Tuning a nanobody against a bacterial heavy-metal-associated domain protein

The starting design is a 117-residue nanobody (VHH) that sits against a helix and a neighbouring strand of its target, a bacterial heavy-metal-associated domain-containing protein. All structures and outcomes here are model predictions, so experiments could show something different.

Target: MKKNLLILILFFSSVFSQDSNLEVEKDQLVVEVSGMVCAMCAFGIQEGLSELSFLNEKAYKDDGINIDLDTQMIYIPIDLSKKIDEWEAIQIINDAGYDTVAIYTNFDGNKIEKKTIPKLVG

Starting nanobody: QVQLQESGGGLVQAGGSLRLSCAASGSIDSSYFMGWYRQAPGKQRELVAVIFRGDTIYADSVKGRFTISRDNAKNTVYLQMDSLRPEDTAVYYCNANKLTRDPERYWGQGTQVTVSS

Predicted complex (target, then binder):
């Protein structure tokens, strides 16, 4: 199977990700969203994401899910020993009323991969 | 050094009330979400209530029974817990959380609340 590697860098859709110095840790799922300008709404998304099946529970308990309202980025600590279902995170964000623009990963630790998410996915 | 100190926990009969306090020291200001989480034996820590600049969110299980409030002059957050039930038994943790590019998250050591039936 290999639905795969072509998702990488095919797109340039980087409106809020003009900051190409984005750092993504291998145990991190980074999600770019749009319209996340309310601090309490961002907190609600954070708490919704705390129920992810692949969440790194120790990291979440210690540091939480980092949300940067200025860059519209959500930094989710993930447990690499579990199946990483990126669509689970997208669904939570969409259910909260926000669009997911892109997902960034670095599972091998050597290369940041970007998946651009079409609007109204779900 | 930022520290969060909880107080006000204890043993109470079902239907009773308790008021928890969390005194914050250091640089905790209005840019932080402050709130209460709880962890019952054998369960994961869960959100109870959070307050940010007057806005509040409550867990569904405590809506209408618990009230969070914040006194910025005393740098203290309170949780008024009314109509307590045995299932509210848990260690209650104060939390301060700053959602920024340089995030900060702090926890208190916890205060036990035990609701007897």
């Amino acid at each position: 199977m290999k639905k795969n590697l072509l998702i990488l860098i095919l797109f340039f859709s980087s409106v809020f990700s003009q900051d190409s110095n984005l750092e993504v840790e291998k145990d991190q799922l980074v999600v770019e969203v749009s319209g996340m300008v309310c601090a309490m709404c961002a907190f609600g998304i954070q708490e919704g994401l705390s129920e992810l099946s692949f969440l790194n529970e120790k990291a979440y308990k210690d540091d939480g899910i980092n949300i940067d309202l200025d860059t519209q980025m959500i930094y989710i600590p993930i447990d690499l020993s579990k199946k990483i279902d990126e669509w689970e995170a997208i669904q939570i964000i969409n259910d909260a009323g926000y669009d997911t623009v892109a997902i960034y990963t670095n599972f091998d630790g050597n290369k940041i991969e970007k998946k651009t998410i079409p609007k109204l996915v779900g | 050094q930022v520290q969060l100190q909880e107080s006000g926990g204890g043993l109470v009969q079902a239907g009773g009330s308790l008021r928890l306090s969390c005194a914050a020291s250091g640089s905790i200001d209005s840019s932080y979400f402050m709130g209460w989480y709880r962890q019952a034996p054998g369960k994961q820590r869960e959100l109870v209530a959070v307050i940010f600049r007057g806005d509040t969110i409550y867990a569904d299980s405590v809506k209408g029974r618990f009230t969070i409030s914040r006194d910025n002059a005393k740098n203290t957050v309170y949780l008024q817990m009314d109509s307590l039930r045995p299932e509210d038994t848990a260690v209650y943790y104060c939390n301060a959380n700053k959602l920024t590019r340089d995030p900060e998250r702090y926890w208190g050591q916890g205060t036990q609340v035990t609701v007897s039936s």

Numbering is sequential along each chain, with no antibody scheme applied. Binder F33 (CDR1), L47 (framework), V50, F52 and I57 (CDR2) and L99 (CDR3) cover a hydrophobic helix face made of target A39, M40, A42 and F43. Binder N97 and Y37 hydrogen-bond to that helix's Q46 and E47. Further along CDR3, R101 forms salt bridges with target D68 and D70, P103 rests on N66, and R105 lies against D63 and G64. Each mutant is built on the running best, and swaps always refer to binder residues.

1. T56→V and L99→P. T56 in CDR2 grazes target M40, while L99 packs against A42 and F43. The pair is predicted to weaken binding. No reliable pose emerges. Proline may distort CDR3 and cover the helix poorly, though the valine could also contribute.

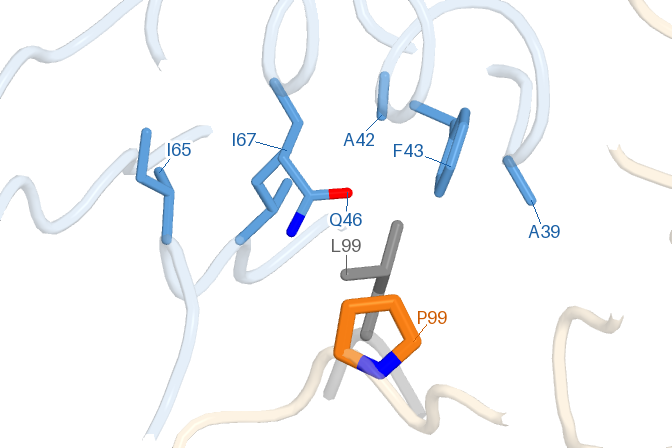
L99→P near target A42, F43 and I67, with the old side chain gray, the new one orange and target residues blue. These views use one predicted model apiece and draw its polar contacts as dashes; the discussion ignores those that don't recur across predictions.

2. D55→E. This CDR2 aspartate only brushes target M40. The variant looks like a better binder in the model and becomes the running best. E55 still just brushes M40, but the distant R105 gains a hydrogen bond to the backbone of target Y60. The local contacts don't explain the gain.

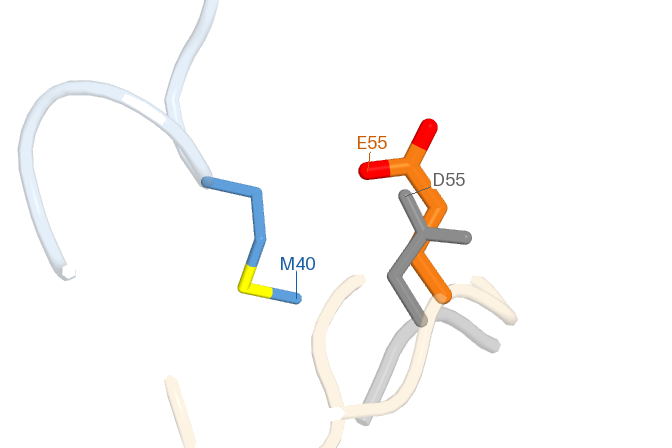
D55→E beside target M40.

3. F33→L and F52→Y. F33 spans target A39, M40 and F43, and F52 rests on A39. Carrying both swaps, the binder is expected to attach far less firmly. Its placement becomes uncertain. Leucine may underfill the patch, or the tyrosine hydroxyl may suit these nonpolar surroundings badly.

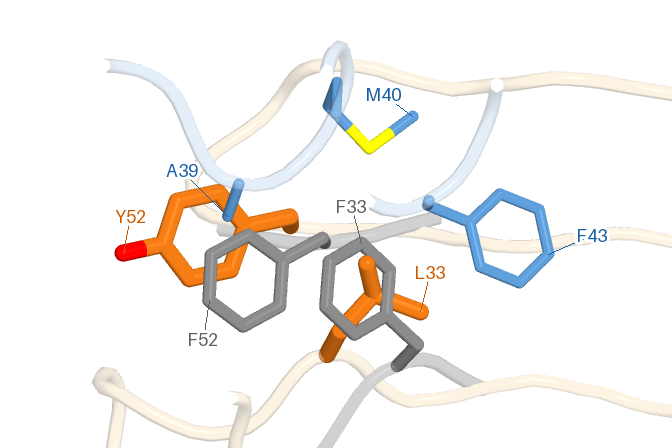
F33→L and F52→Y with target A39, M40 and F43.

4. L99→R and R105→P. L99 covers target A42 and F43, while R105 hydrogen-bonds to Y60 and lies along Y60, D63 and G64. The result is a large predicted loss of affinity, with no dependable pose. Both swaps are plausible causes: one puts charge on a hydrophobic surface, and the other removes hydrogen-bond donors and constrains the loop.

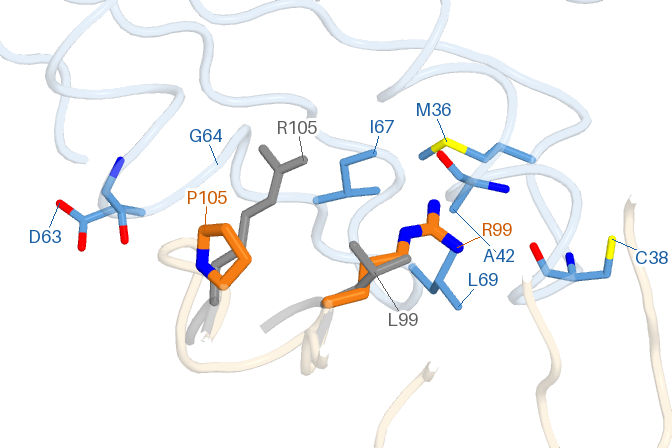
L99→R and R105→P, laid onto the earlier design's pose, near target A42, D63, G64 and I67.

5. P103→N. The proline sits against N66 on the target strand. Computed binding trails that of the running best. The model cannot place this mutant confidently. Perhaps CDR3, as it stands here, relies on proline's rigidity.

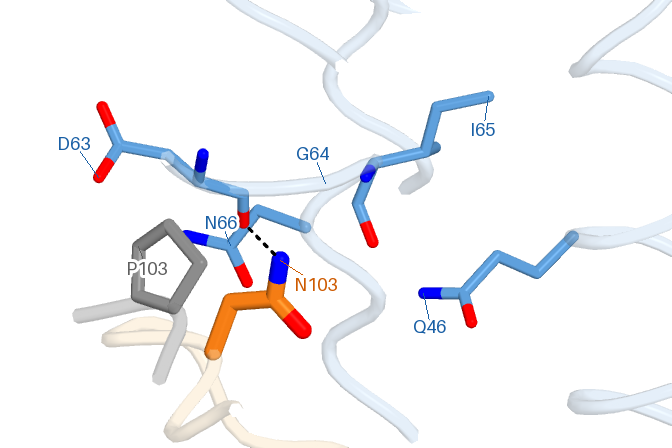
P103→N near target D63, I65 and N66.

6. D102→F. This CDR3 aspartate makes only glancing contact with target N66. The swap weakens predicted binding, and F102 touches N66 just as lightly. Binder T100 gains a backbone hydrogen bond with I67, and R101 packs on Y75. However, the R101 salt bridge to D68, an R105 hydrogen bond to Y60 and Y37's packing on E47 all go. The loop appears to shift, at a net cost in this background.

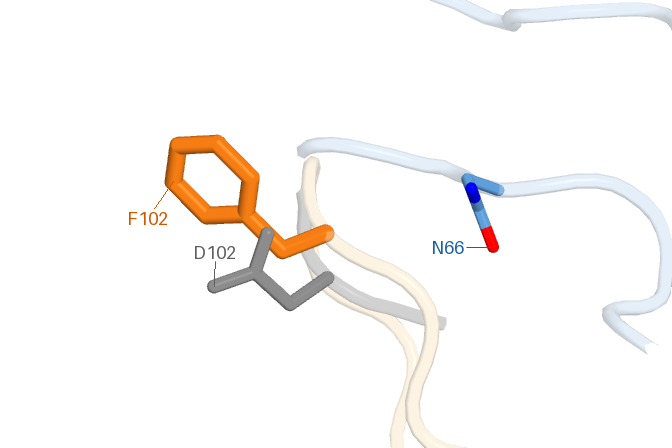
D102→F beside target N66.

7. P103→S and R105→Y. P103 contacts target N66, and R105 bonds to both the side chain and backbone of Y60. In the model, this looks like a worse binder than the running best. S103 keeps the N66 contact, Y105 stays on D63 and G64, and T100 pairs with the I67 backbone. The Y60 bonds are gone, which may explain the drop, though serine's share is unknown.

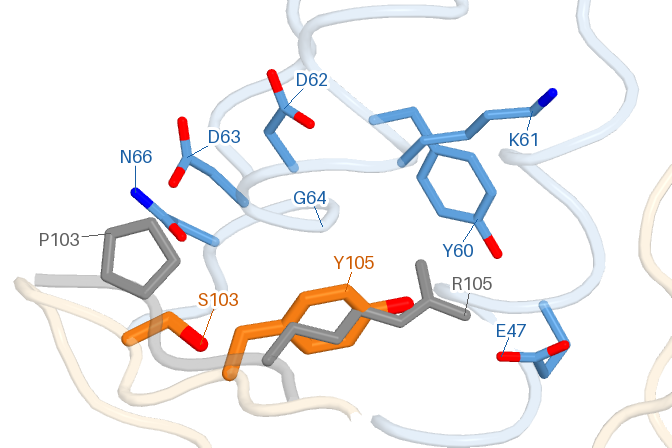
P103→S and R105→Y among target Y60, D63, G64 and N66.

8. I57→N and R105→H. I57 packs against target M40, and R105 reaches Y60, D63 and G64. With these swaps, the binder is predicted to hold on less firmly. No clear pose is found. Asparagine is a polar partner for methionine, and histidine lacks arginine's reach, so either could be responsible.

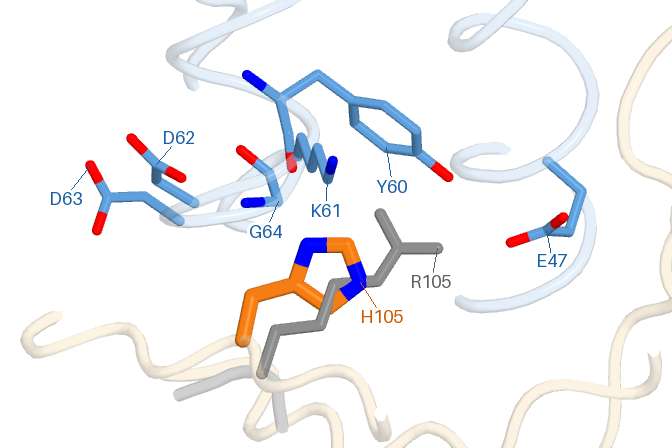
R105→H near target Y60, D62, D63 and G64.

9. I57→N and N97→Q. I57 covers target M40, and N97 in CDR3 hydrogen-bonds to Q46. The prediction is an affinity loss, again without a settled pose. Sharing I57→N with the previous mutant puts that swap under suspicion, but neither isolates it.

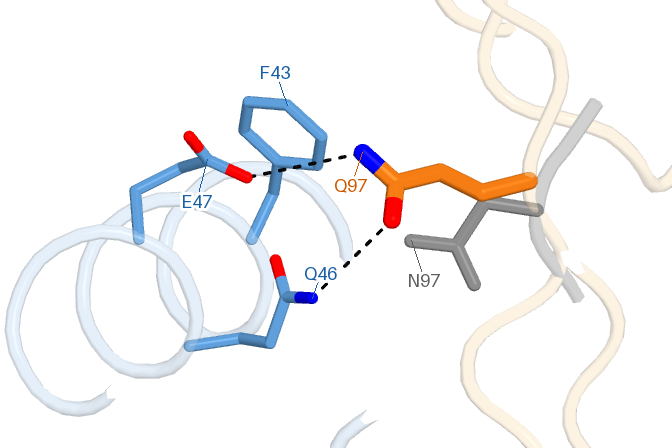
N97→Q near target F43, Q46 and E47.

10. F52→L. The CDR2 phenylalanine lies against target A39. Modelled binding falls short of the running best. The pose is unreliable, and one reading is that this version of the interface needs the ring's extra coverage.

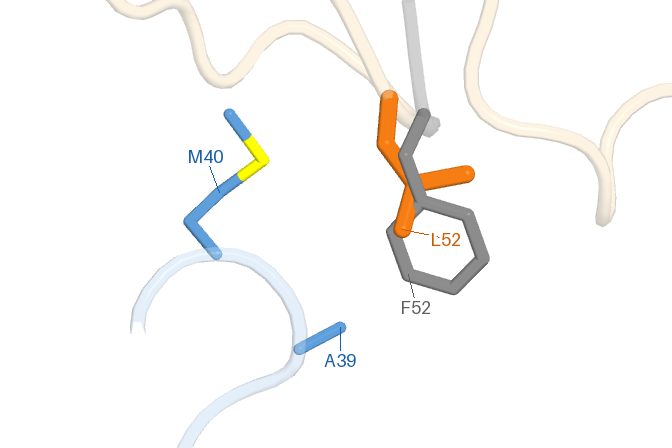
F52→L beside target A39 and M40.

11. F33→M and P103→L. F33 covers target A39, M40 and F43, and P103 meets N66. Together the swaps sharply weaken predicted binding, leaving no trustworthy pose. Both mutants that replace F33 fare very badly, suggesting that its broad, rigid ring matters, although each carries a second swap.

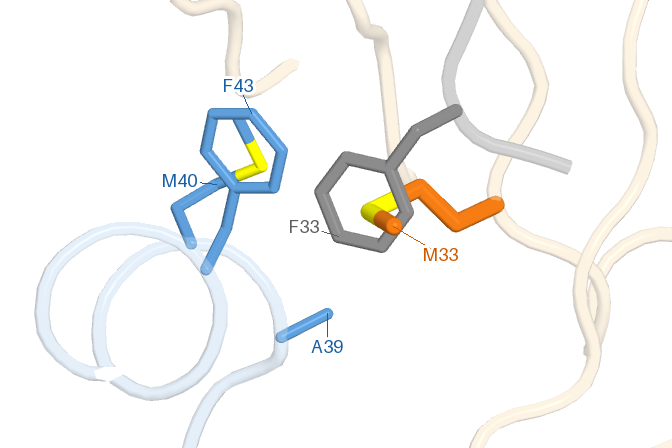
F33→M against target A39, M40 and F43.

12. N97→Q and L99→I. N97 bonds to target Q46, and L99 sits on A42 and F43. The variant looks like a better binder by prediction, so both swaps carry forward. Q97 keeps the Q46 bond, I99 adds I67 to its contacts, and binder I57 now also packs on F43. Isoleucine's branching may bridge the target's helix and strand better, but the credit belongs to the pair.

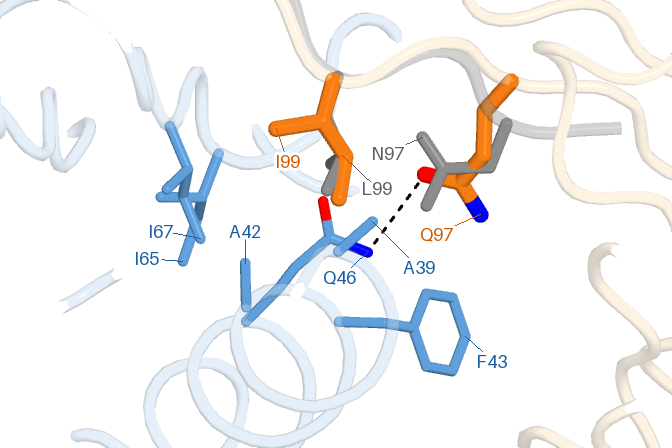
N97→Q and L99→I with target A42, F43, Q46 and I67.

13. F52→L and D102→F. F52 rests on target A39, while D102 now has no consistent target contact. Carrying both, the binder is expected to attach more firmly, and it becomes the running best. L52 skims A39 and M40, F102 has no lasting contact either, and binder E55 now packs on M40. Each swap lost on its own earlier, so the gain may depend on combining them or on the new Q97 and I99. The contacts offer little explanation.

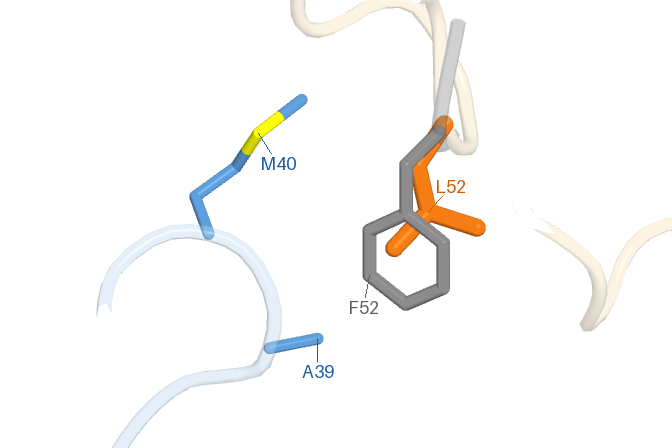
F52→L next to target A39 and M40.

14. P103→N. The proline still packs against target N66. The swap brings a predicted affinity gain and is kept. N103 hydrogen-bonds to the backbones of D63 and I65, retains the N66 packing and bonds to N66 through its own backbone, while E55 loses its packing on M40. Proline has no hydrogen-bond donors to offer there. Since this swap lost in mutant 5, the intervening changes probably position the loop to use asparagine's donors.

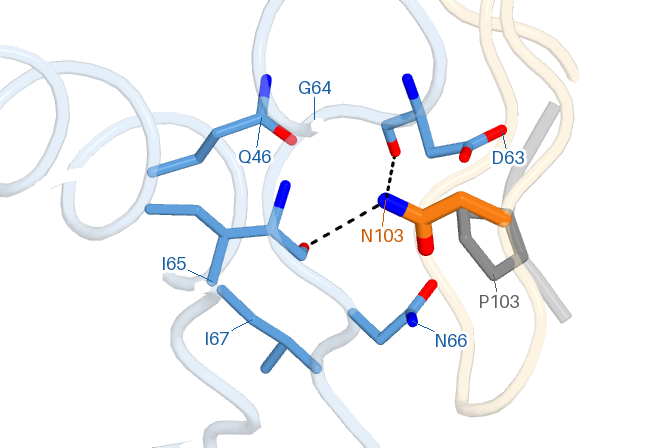
P103→N with target D63, G64, I65 and N66.

15. Q97→N and I99→L. Q97 bonds to target Q46, and I99 contacts A42, F43, Q46 and I67. Predicted binding lags far behind the running best, and the pose is no longer well defined. These residues served in the starting design, so the later swaps seem to depend on Q97, I99 or both.

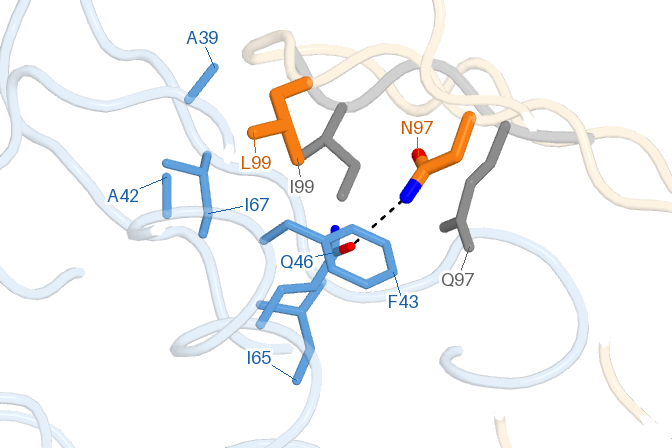
Q97→N and I99→L near target A42, F43, Q46 and I67.

16. T100→L. T100 in CDR3 forms a backbone-to-backbone hydrogen bond with target I67. The swap greatly weakens predicted binding. L100 merely grazes N66 and I67, and the bond is lost. Beta-branched threonine favors an extended backbone, which may be what keeps the loop paired with the target strand.

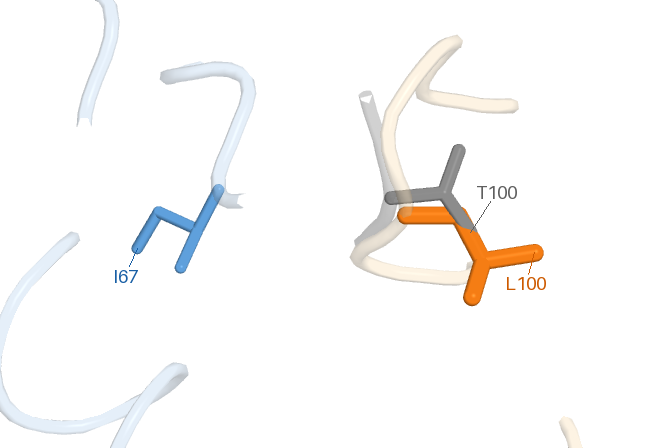
T100→L beside target I67.

17. L52→P. This leucine lightly touches target A39 and M40. The modelled variant looks like a much worse binder than the running best, with no convincing pose. So little contact is at stake that proline more likely acts by distorting CDR2.

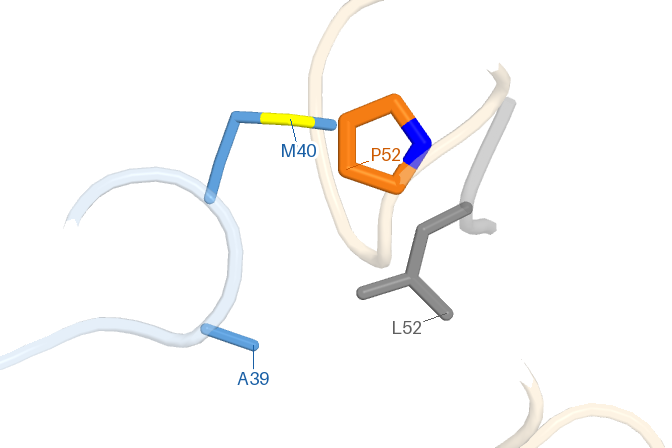
L52→P, laid onto the earlier design's pose, near target A39 and M40.

The overall best is mutant 14, carrying F52→L, D55→E, N97→Q, L99→I, D102→F and P103→N. It is predicted to bind far better than the start, with a confidently modelled interface.

Final nanobody: QVQLQESGGGLVQAGGSLRLSCAASGSIDSSYFMGWYRQAPGKQRELVAVILRGETIYADSVKGRFTISRDNAKNTVYLQMDSLRPEDTAVYYCNAQKITRFNERYWGQGTQVTVSS

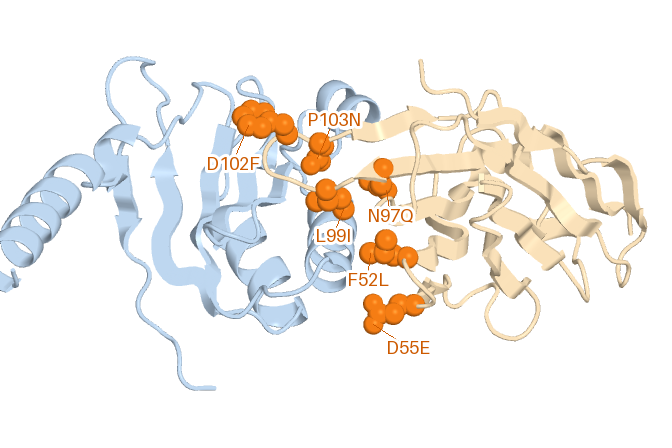
The final complex, with the target pale blue, the binder pale orange and side chains that differ from the start as orange spheres.

So what does this target want? The predictions favor hydrophobic cover over its A39, M40, A42 and F43, supplied by an aromatic F33 and aliphatic L47, V50, I57 and I99, with I99 also reaching target I67. Beside that patch, they favor hydrogen-bonding side chains: binder Q97 for Q46 and Y37 for E47.

Along the target's strand and adjoining loop, the favored CDR3 uses T100 to pair with the I67 backbone, R101 to pack on D68 and Y75, and the small amide N103 to bond with D63, I65 and N66. Binder R105 supplies a long hydrogen-bond donor for Y60, and framework W107 bonds to the K61 backbone.

The predictions disfavor proline at binder 52 and leucine at 100. Replacing F33 or R105, putting asparagine at 57, or putting proline or arginine at 99 also looks risky, though those were tested only alongside other swaps. Context matters too: L52, F102 and N103 each lose early and join the best design only once Q97 and I99 are in place.